Mutating a helical minibinder against a Burkholderiales excisionase

The starting design is an 83-residue minibinder with four helices, and it has no reliably predicted position on its target, an excisionase from Burkholderiales (possibly just one domain of the protein). All structures and binding outcomes here come from computation, not measurement.

Target sequence: MGAVLPFEPPVLAPPTVQLVSSRFVTIELAAAMTGFSPAAIRAKINKGVWLEDRQWIKREGRVLIDMKGYEKWVESGTA

Starting binder: SALKEVKKEIEEFYKKLDPESRAQIRRLLNWVIDMYKRYKGDPKKQERVKKNAFDVHENYDGEHKAEFKYLLKKLIKTLEALQ

The two are predicted to dock like this:
């Protein structure tokens, strides 16, 4: 009565675009990843909804979004 | 201590605020305290924190904006004196 159960891999192919595992990204890339517009992200920075060294950093004059900080903000609603 | 005194004054100020403004300002002021501690001995970073904090205040459109500015100034002055 032993039956060999087939292994069933997922039917759907993975997306053709590899996920980018990058912690610090430009505002434009963060907009693509989060679904907020670049303007909405800039407003969050300007109004202090996202705070330096929590959700963003400045390096060589450029603003970078810390995606780990974003994830913590989503989970708790705090900085 | 001077920091404890300022924190008490800030807690009384929070009572005047709607919950959303209170949460926003509390996050900022706690962040200022944390960053001055983290950047002890780094005046360039502390000036950046100070500038960012006053930028947030400038963009604040809620009630009691003048008292918010006063308390932010007092907090930063107290933190600078503790260096």
């Amino acid at each position: 009565m032993g039956a060999v159960l087939p292994f069933e891999p997922p039917v759907l192919a993975p997306p053709t675009v590899q996920l980018v595992s990058s912690r610090f990204v430009t505002i434009e890339l963060a907009a693509a990843m989060t679904g907020f517009s670049p303007a909405a992200i800039r407003a969050k920075i300007n109004k202090g909804v996202w705070l330096e060294d929590r959700q963003w950093i400045k390096r060589e004059g450029r603003v970078l979004i810390d995606m780990k900080g974003y994830e913590k903000w989503v989970e708790s609603g705090t900085a | 201590s001077a920091l404890k005194e300022v924190k008490k004054e800030i807690e009384e100020f929070y009572k005047k605020l709607d919950p959303e403004s209170r949460a926003q300002i509390r996050r900022l002021l706690n962040w200022v305290i944390d960053m001055y501690k983290r950047y002890k001995g780094d005046p360039k970073k502390q000036e950046r924190v100070k500038k960012n904090a006053f930028d947030v205040h400038e963009n604040y459109d809620g009630e009691h904006k003048a008292e918010f500015k006063y308390l932010l100034k007092k907090l930063i002055k107290t933190l600078e004196a503790l260096q």

Mutations are always in the binder. Each variant is made from the best design so far, called the reference, and compared with it.

The first variant combines R27Y in helix 2 with K45S in helix 3, and it scores below the starting design. Two positive charges give way to an aromatic ring and a small hydroxyl group. Neither design docks convincingly, so there are no dependable contacts to explain the drop.

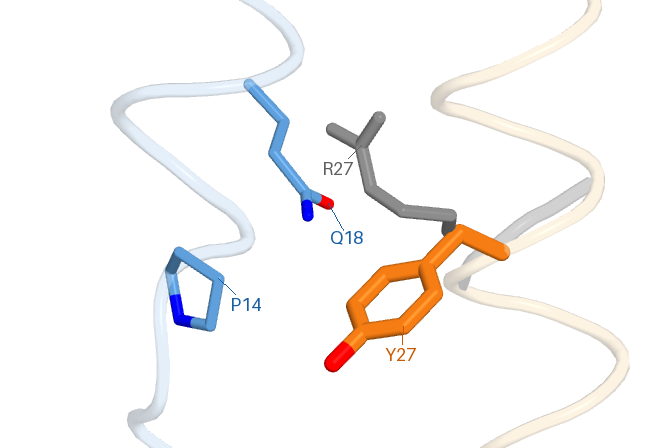
R27Y near target P14 and Q18, with the old binder laid onto the new pose, the old side chain gray, the new one orange and target residues blue. The close-ups each come from a single predicted structure, whose polar contacts are dashed; the discussion ignores those that don't recur across predictions.

With M35I and R48I, predicted affinity decreases. Helices 2 and 3 each receive an isoleucine, which is hydrophobic and branches close to the backbone. The binder's placement remains uncertain, and the pair is dropped.

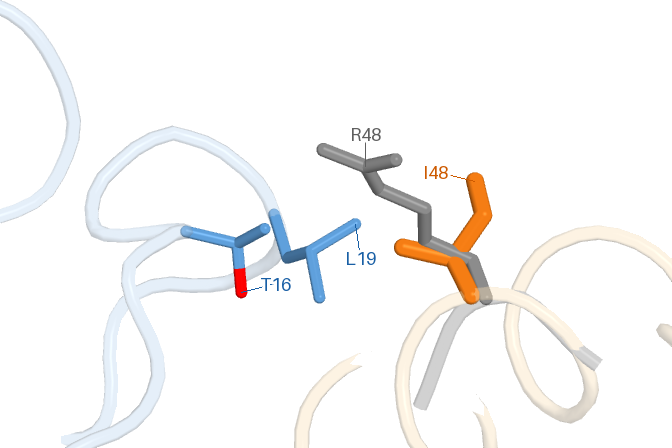
R48I near target T16 and L19, with the old binder overlaid on the new pose.

L28F, a single mutation in helix 2, is inferior by the score. Phenylalanine offers a larger, flatter nonpolar surface than leucine, but no well-defined interface forms around it.

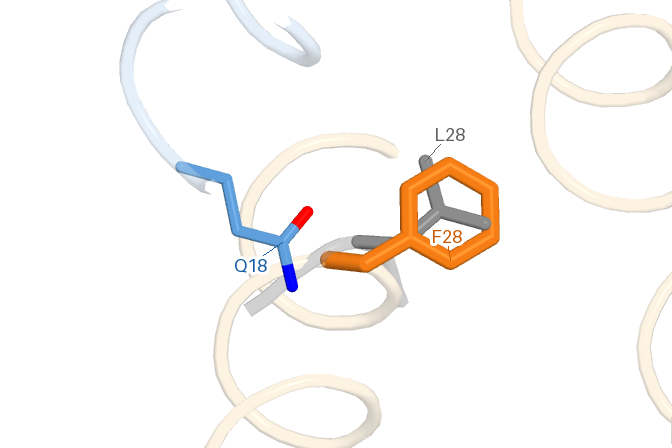
L28F and target Q18, with the old binder superimposed on the new pose.

R27M together with D61L scores below the reference. Both replace a charge with a hydrophobic side chain, one in helix 2 and one in the loop after helix 3. The docking is still unresolved, so neither can be singled out.

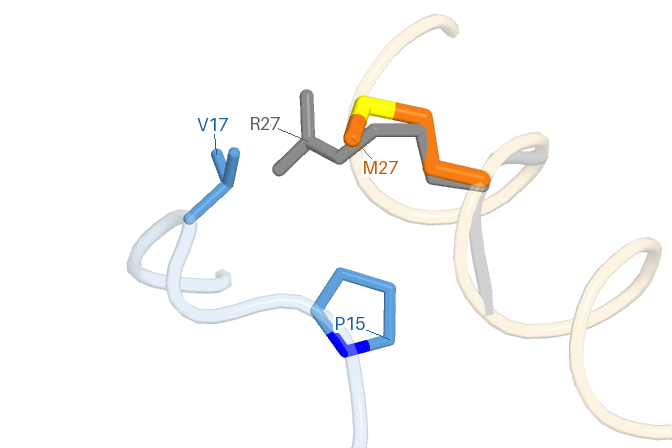
R27M near target P15 and V17, with the old binder laid onto the new pose.

Predicted affinity decreases with R27Q and R48S. Two arginines become neutral polar residues that can still hydrogen bond, but the model finds no clear place for the binder.

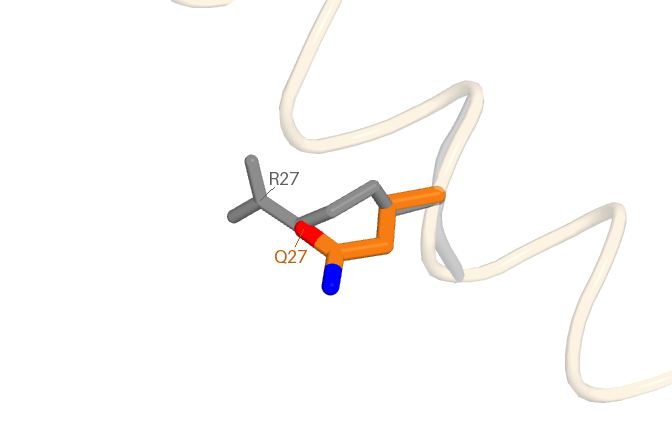
R27Q with the old binder overlaid on the new pose and no target residue close enough to draw.

D55K is inferior to the starting design by the score. It reverses a charge on helix 3 without settling the binding mode, and the original sequence remains the reference.

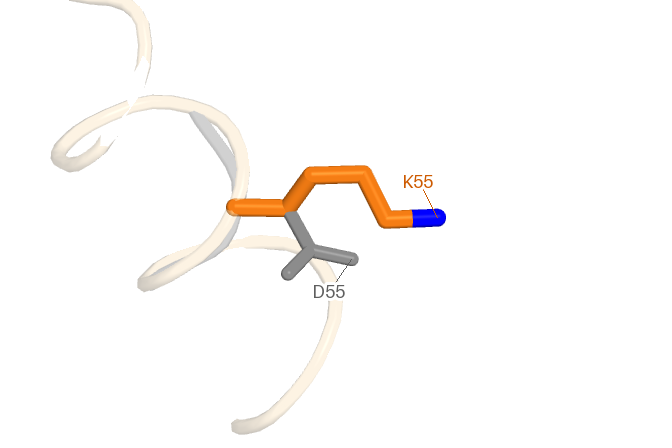
D55K with the old binder superimposed on the new pose and no target residue within drawing range.

R27N scores above the reference. The binder now has a defined position, with its N27 lightly brushing target loop residues G48, V49, L51 and R54. A short, neutral amide may sit more easily beside this loop, though such faint contacts hardly explain the gain. R27N is carried forward.

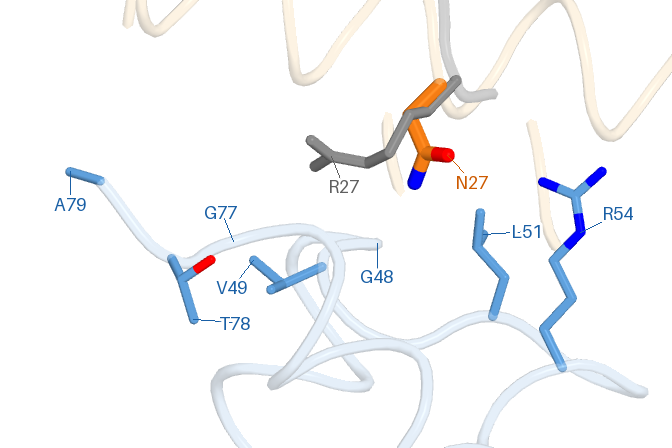
R27N among target G48, V49, L51, R54 and A79.

With W31Y in helix 2 and D55N in helix 3, predicted affinity increases greatly. Like the tryptophan before it, binder Y31 lies against target L51, E52 and R54 and hydrogen bonds to the E52 backbone. Binder residue 55 only grazes target N46, before and after. Elsewhere, binder R48 stops packing against target E52, and binder N59 loses a hydrogen bond to the backbone of target N46.

The contacts therefore don't account for the gain. The smaller ring might fit better, or removing a negative charge might help near an acidic target loop, but the two mutations are not tested separately. Both enter the reference.

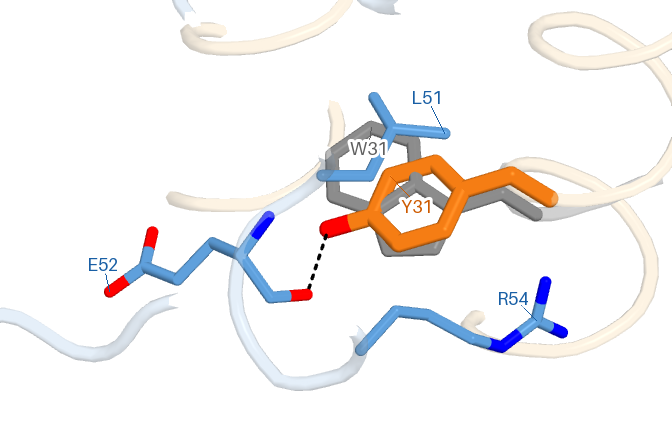
W31Y against target L51, E52 and R54.

Q24M and L28N, both in helix 2, score far below the reference. Binder Q24 hydrogen bonds to the backbone of target K47, whereas methionine lacks the amide and makes only glancing contact. Residue 28 just brushes target L51 as either leucine or asparagine. Binder N59 also trades its backbone hydrogen bond to target K47 for a bond to the backbone of target N46. Losing the Q24 bond is a plausible cost, as is putting a polar group near a leucine. The variant is discarded.

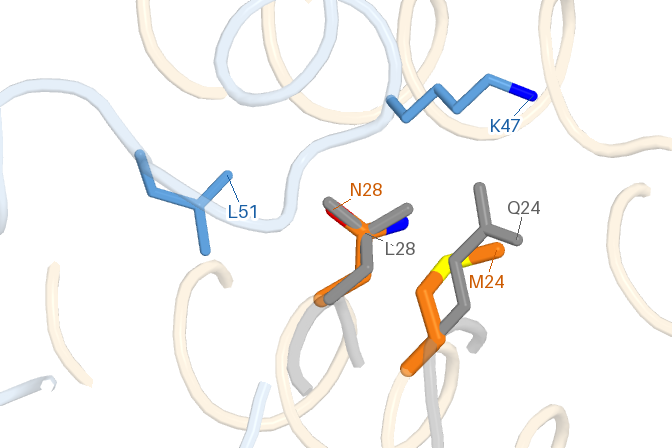
Q24M and L28N beside target K47 and L51.

The pair N59T and D61E is inferior by the score. At the end of helix 3, binder N59 rests on target N46 and uses its own backbone to hydrogen bond with target K47. T59 instead makes a hydrogen bond to the target's N46 backbone. In the following loop, binder D61 forms a salt bridge with target K47, while E61 has no lasting contact. Glutamate keeps the charge but is one carbon longer, which suggests that geometry matters here. Neither mutation is kept.

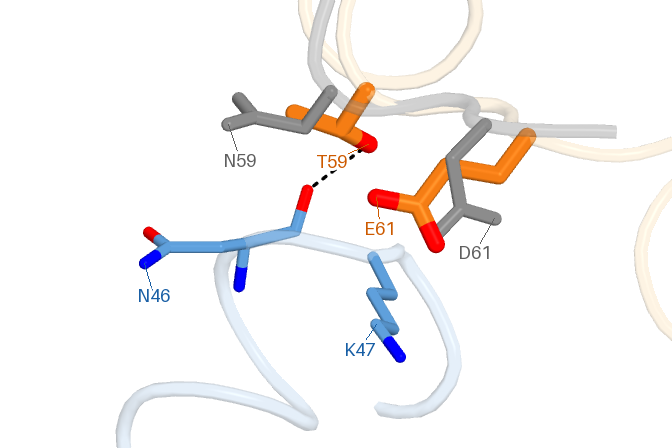
N59T and D61E next to target N46 and K47.

Y39R in helix 2 with V56I in helix 3 scores above the reference. Binder Y39 hydrogen bonds to target D53, while R39 makes no persistent target contact. I56 packs against target K47 and G48 as valine does, with one more carbon to offer. The new contacts appear elsewhere: binder M35 settles against target D53, and binder K45 forms salt bridges with target E52 and D53. Giving up one hydrogen bond may let the binder engage this acidic pair more fully. This variant becomes the reference.

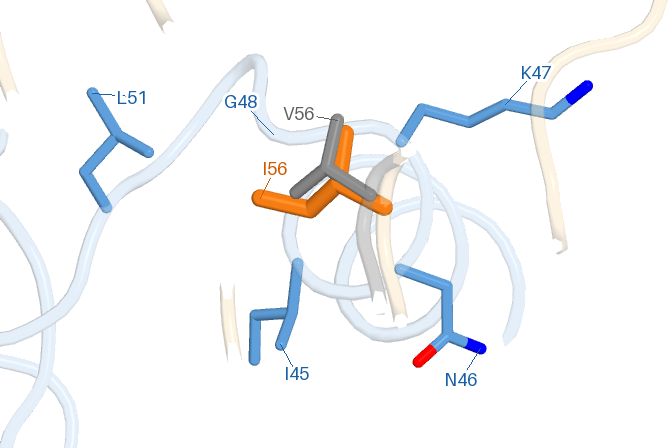
V56I beside target I45, N46, K47, G48 and L51.

Predicted affinity decreases with N52S in helix 3. Binder N52 hydrogen bonds to target E52, and the shorter serine holds no steady contact here. Binder R48, which in the current reference again packs against target E52, loses that packing too. A new hydrogen bond from binder N27 to the backbone of target A79 apparently does not compensate, so asparagine stays.

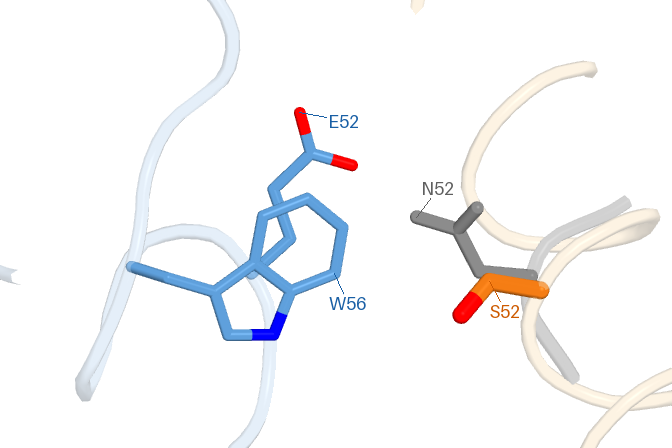
N52S near target E52 and W56.

K8A with the reversion R39Y scores below the reference. Position 8, in helix 1, has no regular contact with the target in either form. Y39 regains its hydrogen bond to target D53, while the binder's M35 packing and both K45 salt bridges disappear. This mirrors the earlier exchange and suggests that position 39 influences how its neighbors meet the acidic loop. R39 is retained.

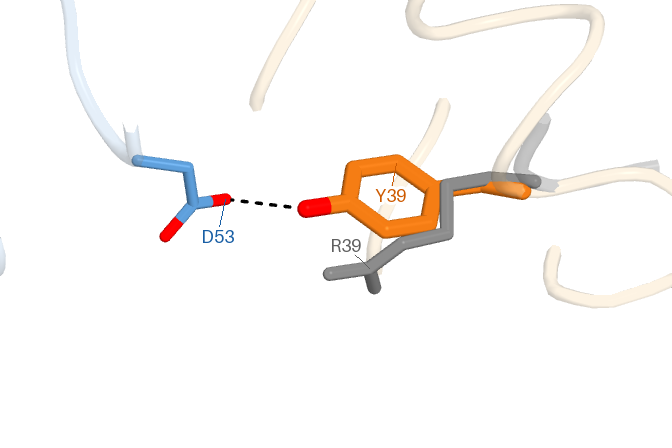
R39Y beside target D53.

Q24E with L28E is far inferior by the score. The reference has binder Q24 bonded to the backbone of target K47 and binder L28 at the edge of target L51, but the variant no longer docks in any dependable way. Glutamate cannot donate a hydrogen bond to a backbone carbonyl, and a charge is a poor partner for leucine. Either could contribute, since these positions again change together. Both mutations are rejected.

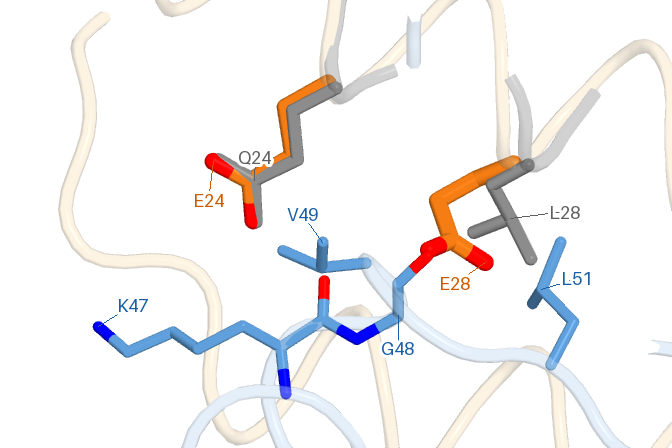
L28E and Q24E near target K47, G48, V49 and L51, with the variant laid onto the earlier design's pose.

K8A with N27R scores about level with the reference. Residue 8 again makes no sustained contact. In the reference, binder N27 hydrogen bonds to the backbone of target G48 and packs against target A79. Arginine bonds to the backbone of target V49 instead and lies against target V49 and T78. One set of contacts seems to substitute for the other, and the reference stands.

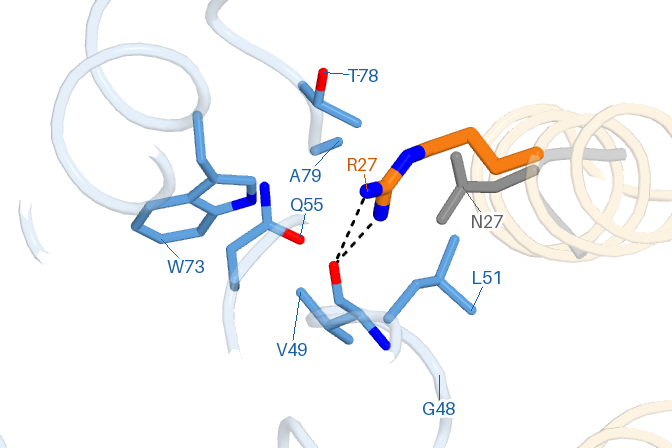
N27R among target G48, V49, L51, T78 and A79.

When N52S is combined with the reversion I56V, predicted affinity decreases sharply. This time binder S52 keeps the hydrogen bond to target E52, and V56 still packs against target K47 and G48. Binder R48 loses its packing on target E52, along with its proximity to the like-charged target K58.

The drop is larger than with N52S alone, which suggests that isoleucine's extra bulk is useful even though its partners are the same. It also shows that a missing hydrogen bond cannot be the whole problem with serine. The variant is set aside.

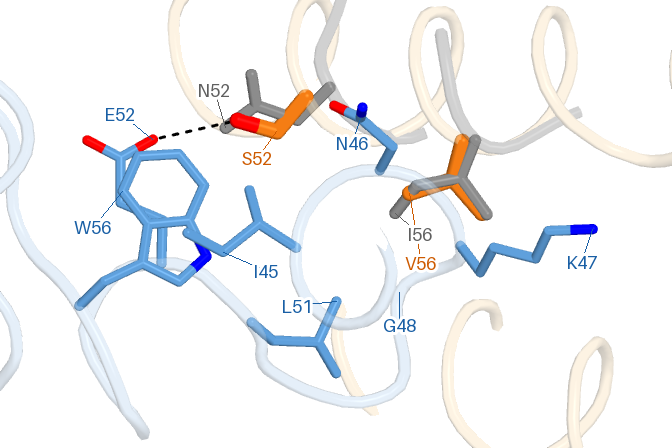
I56V and N52S with target K47, G48, E52 and W56.

N27R by itself leaves predicted affinity essentially unchanged. Binder R27 again hydrogen bonds to the backbone of target V49, replacing the asparagine's contacts with target G48 and A79. Arginine is evidently tolerated in this background, so the early benefit of R27N seems to depend on the surrounding sequence. The similar result with and without K8A also suggests that mutation is close to neutral. N27 stays.

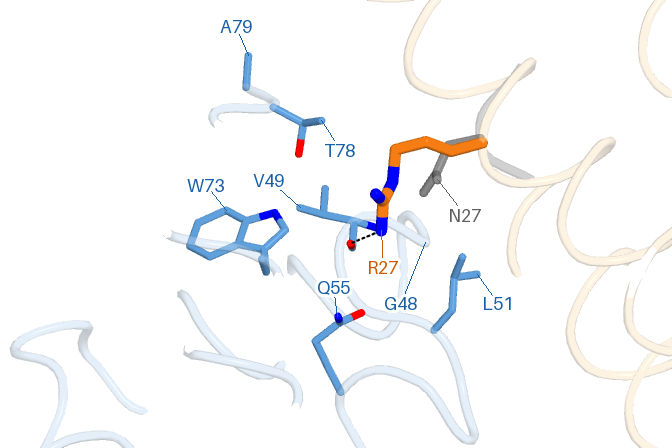
N27R with target G48, V49, L51, T78 and A79.

K77S in helix 4 scores about the same as the reference. Neither lysine nor serine engages the target steadily, as expected for a position away from the interface. It is not adopted.

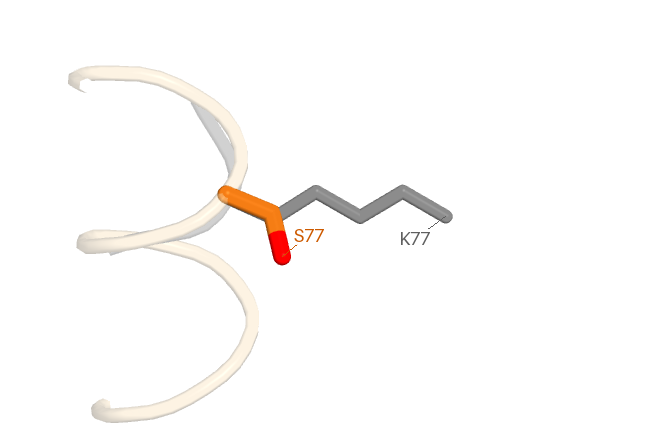
K77S, with no target residue near enough to be drawn.

M35L with N52S scores far below the reference. Binder M35 packs against target D53, while the branched, less flexible leucine only skims target D53 and R54. Binder S52 has no stable contact. Binder K45 loses its salt bridge to target E52, and binder R48 leaves both target E52 and K58. The loss exceeds that of N52S alone, suggesting that methionine helps seat the binder on the acidic loop. All three N52S variants lose the R48 packing, so asparagine may help support that arrangement.

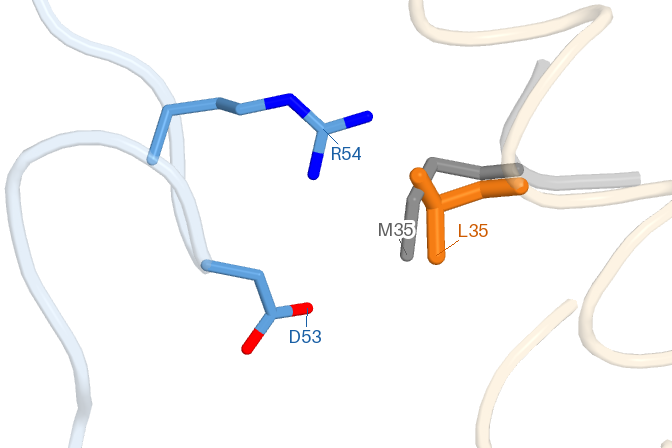
M35L beside target D53 and R54.

The best design overall is the reference carrying R27N, W31Y, Y39R, D55N and V56I. It scores far above the starting design and has a confidently predicted interface.

Final binder: SALKEVKKEIEEFYKKLDPESRAQIRNLLNYVIDMYKRRKGDPKKQERVKKNAFNIHENYDGEHKAEFKYLLKKLIKTLEALQ

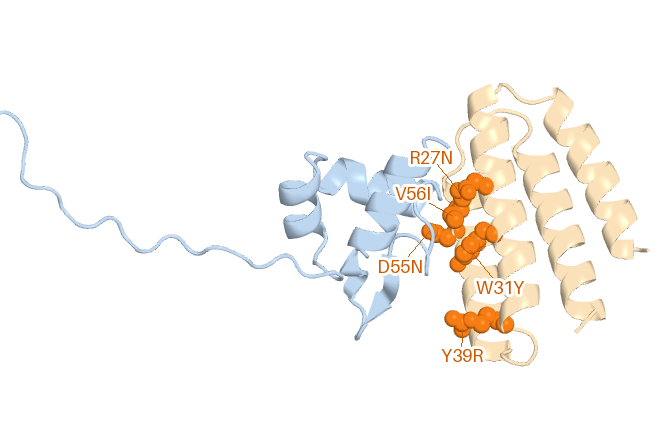
The final complex, with the target pale blue, the binder pale orange and side chains that differ from the start as orange spheres.

The predictions favor a binder that presents helices 2 and 3 to the target's helix end at N46 and K47 and the loop from G48 to R54. Around target K47, they favor an amide at binder 24 to bond with the backbone, asparagine at 59 and a short aspartate at 61 for the salt bridge. Isoleucine at binder 56 appears preferable to valine for covering target K47 and G48. Binder 27 accepts asparagine or arginine, each finding the target's loop backbone.

Along that loop, the modelled interface uses an aromatic ring at binder 31, here tyrosine, across target L51, E52 and R54. The acidic target pair E52 and D53 is met by the binder's positive K45 and R48, hydrogen-bonding N52 and flexible M35. Binder D34 forms a salt bridge with target R54, though no variant tests it. Binder R38 and R48 sit near like charges at target R54 and K58 respectively, so not every close approach is necessarily helpful.

The predictions argue against replacing binder Q24 and L28 together, especially with acids, against shortening N52 to serine, and against tyrosine at 39 despite its hydrogen bond. The N59T and D61E pair is also disfavored, while binder positions 8 and 77 seem to matter little. Above all, they favor preserving the network around target K47, E52 and D53, where even chemically conservative mutations can lower predicted affinity.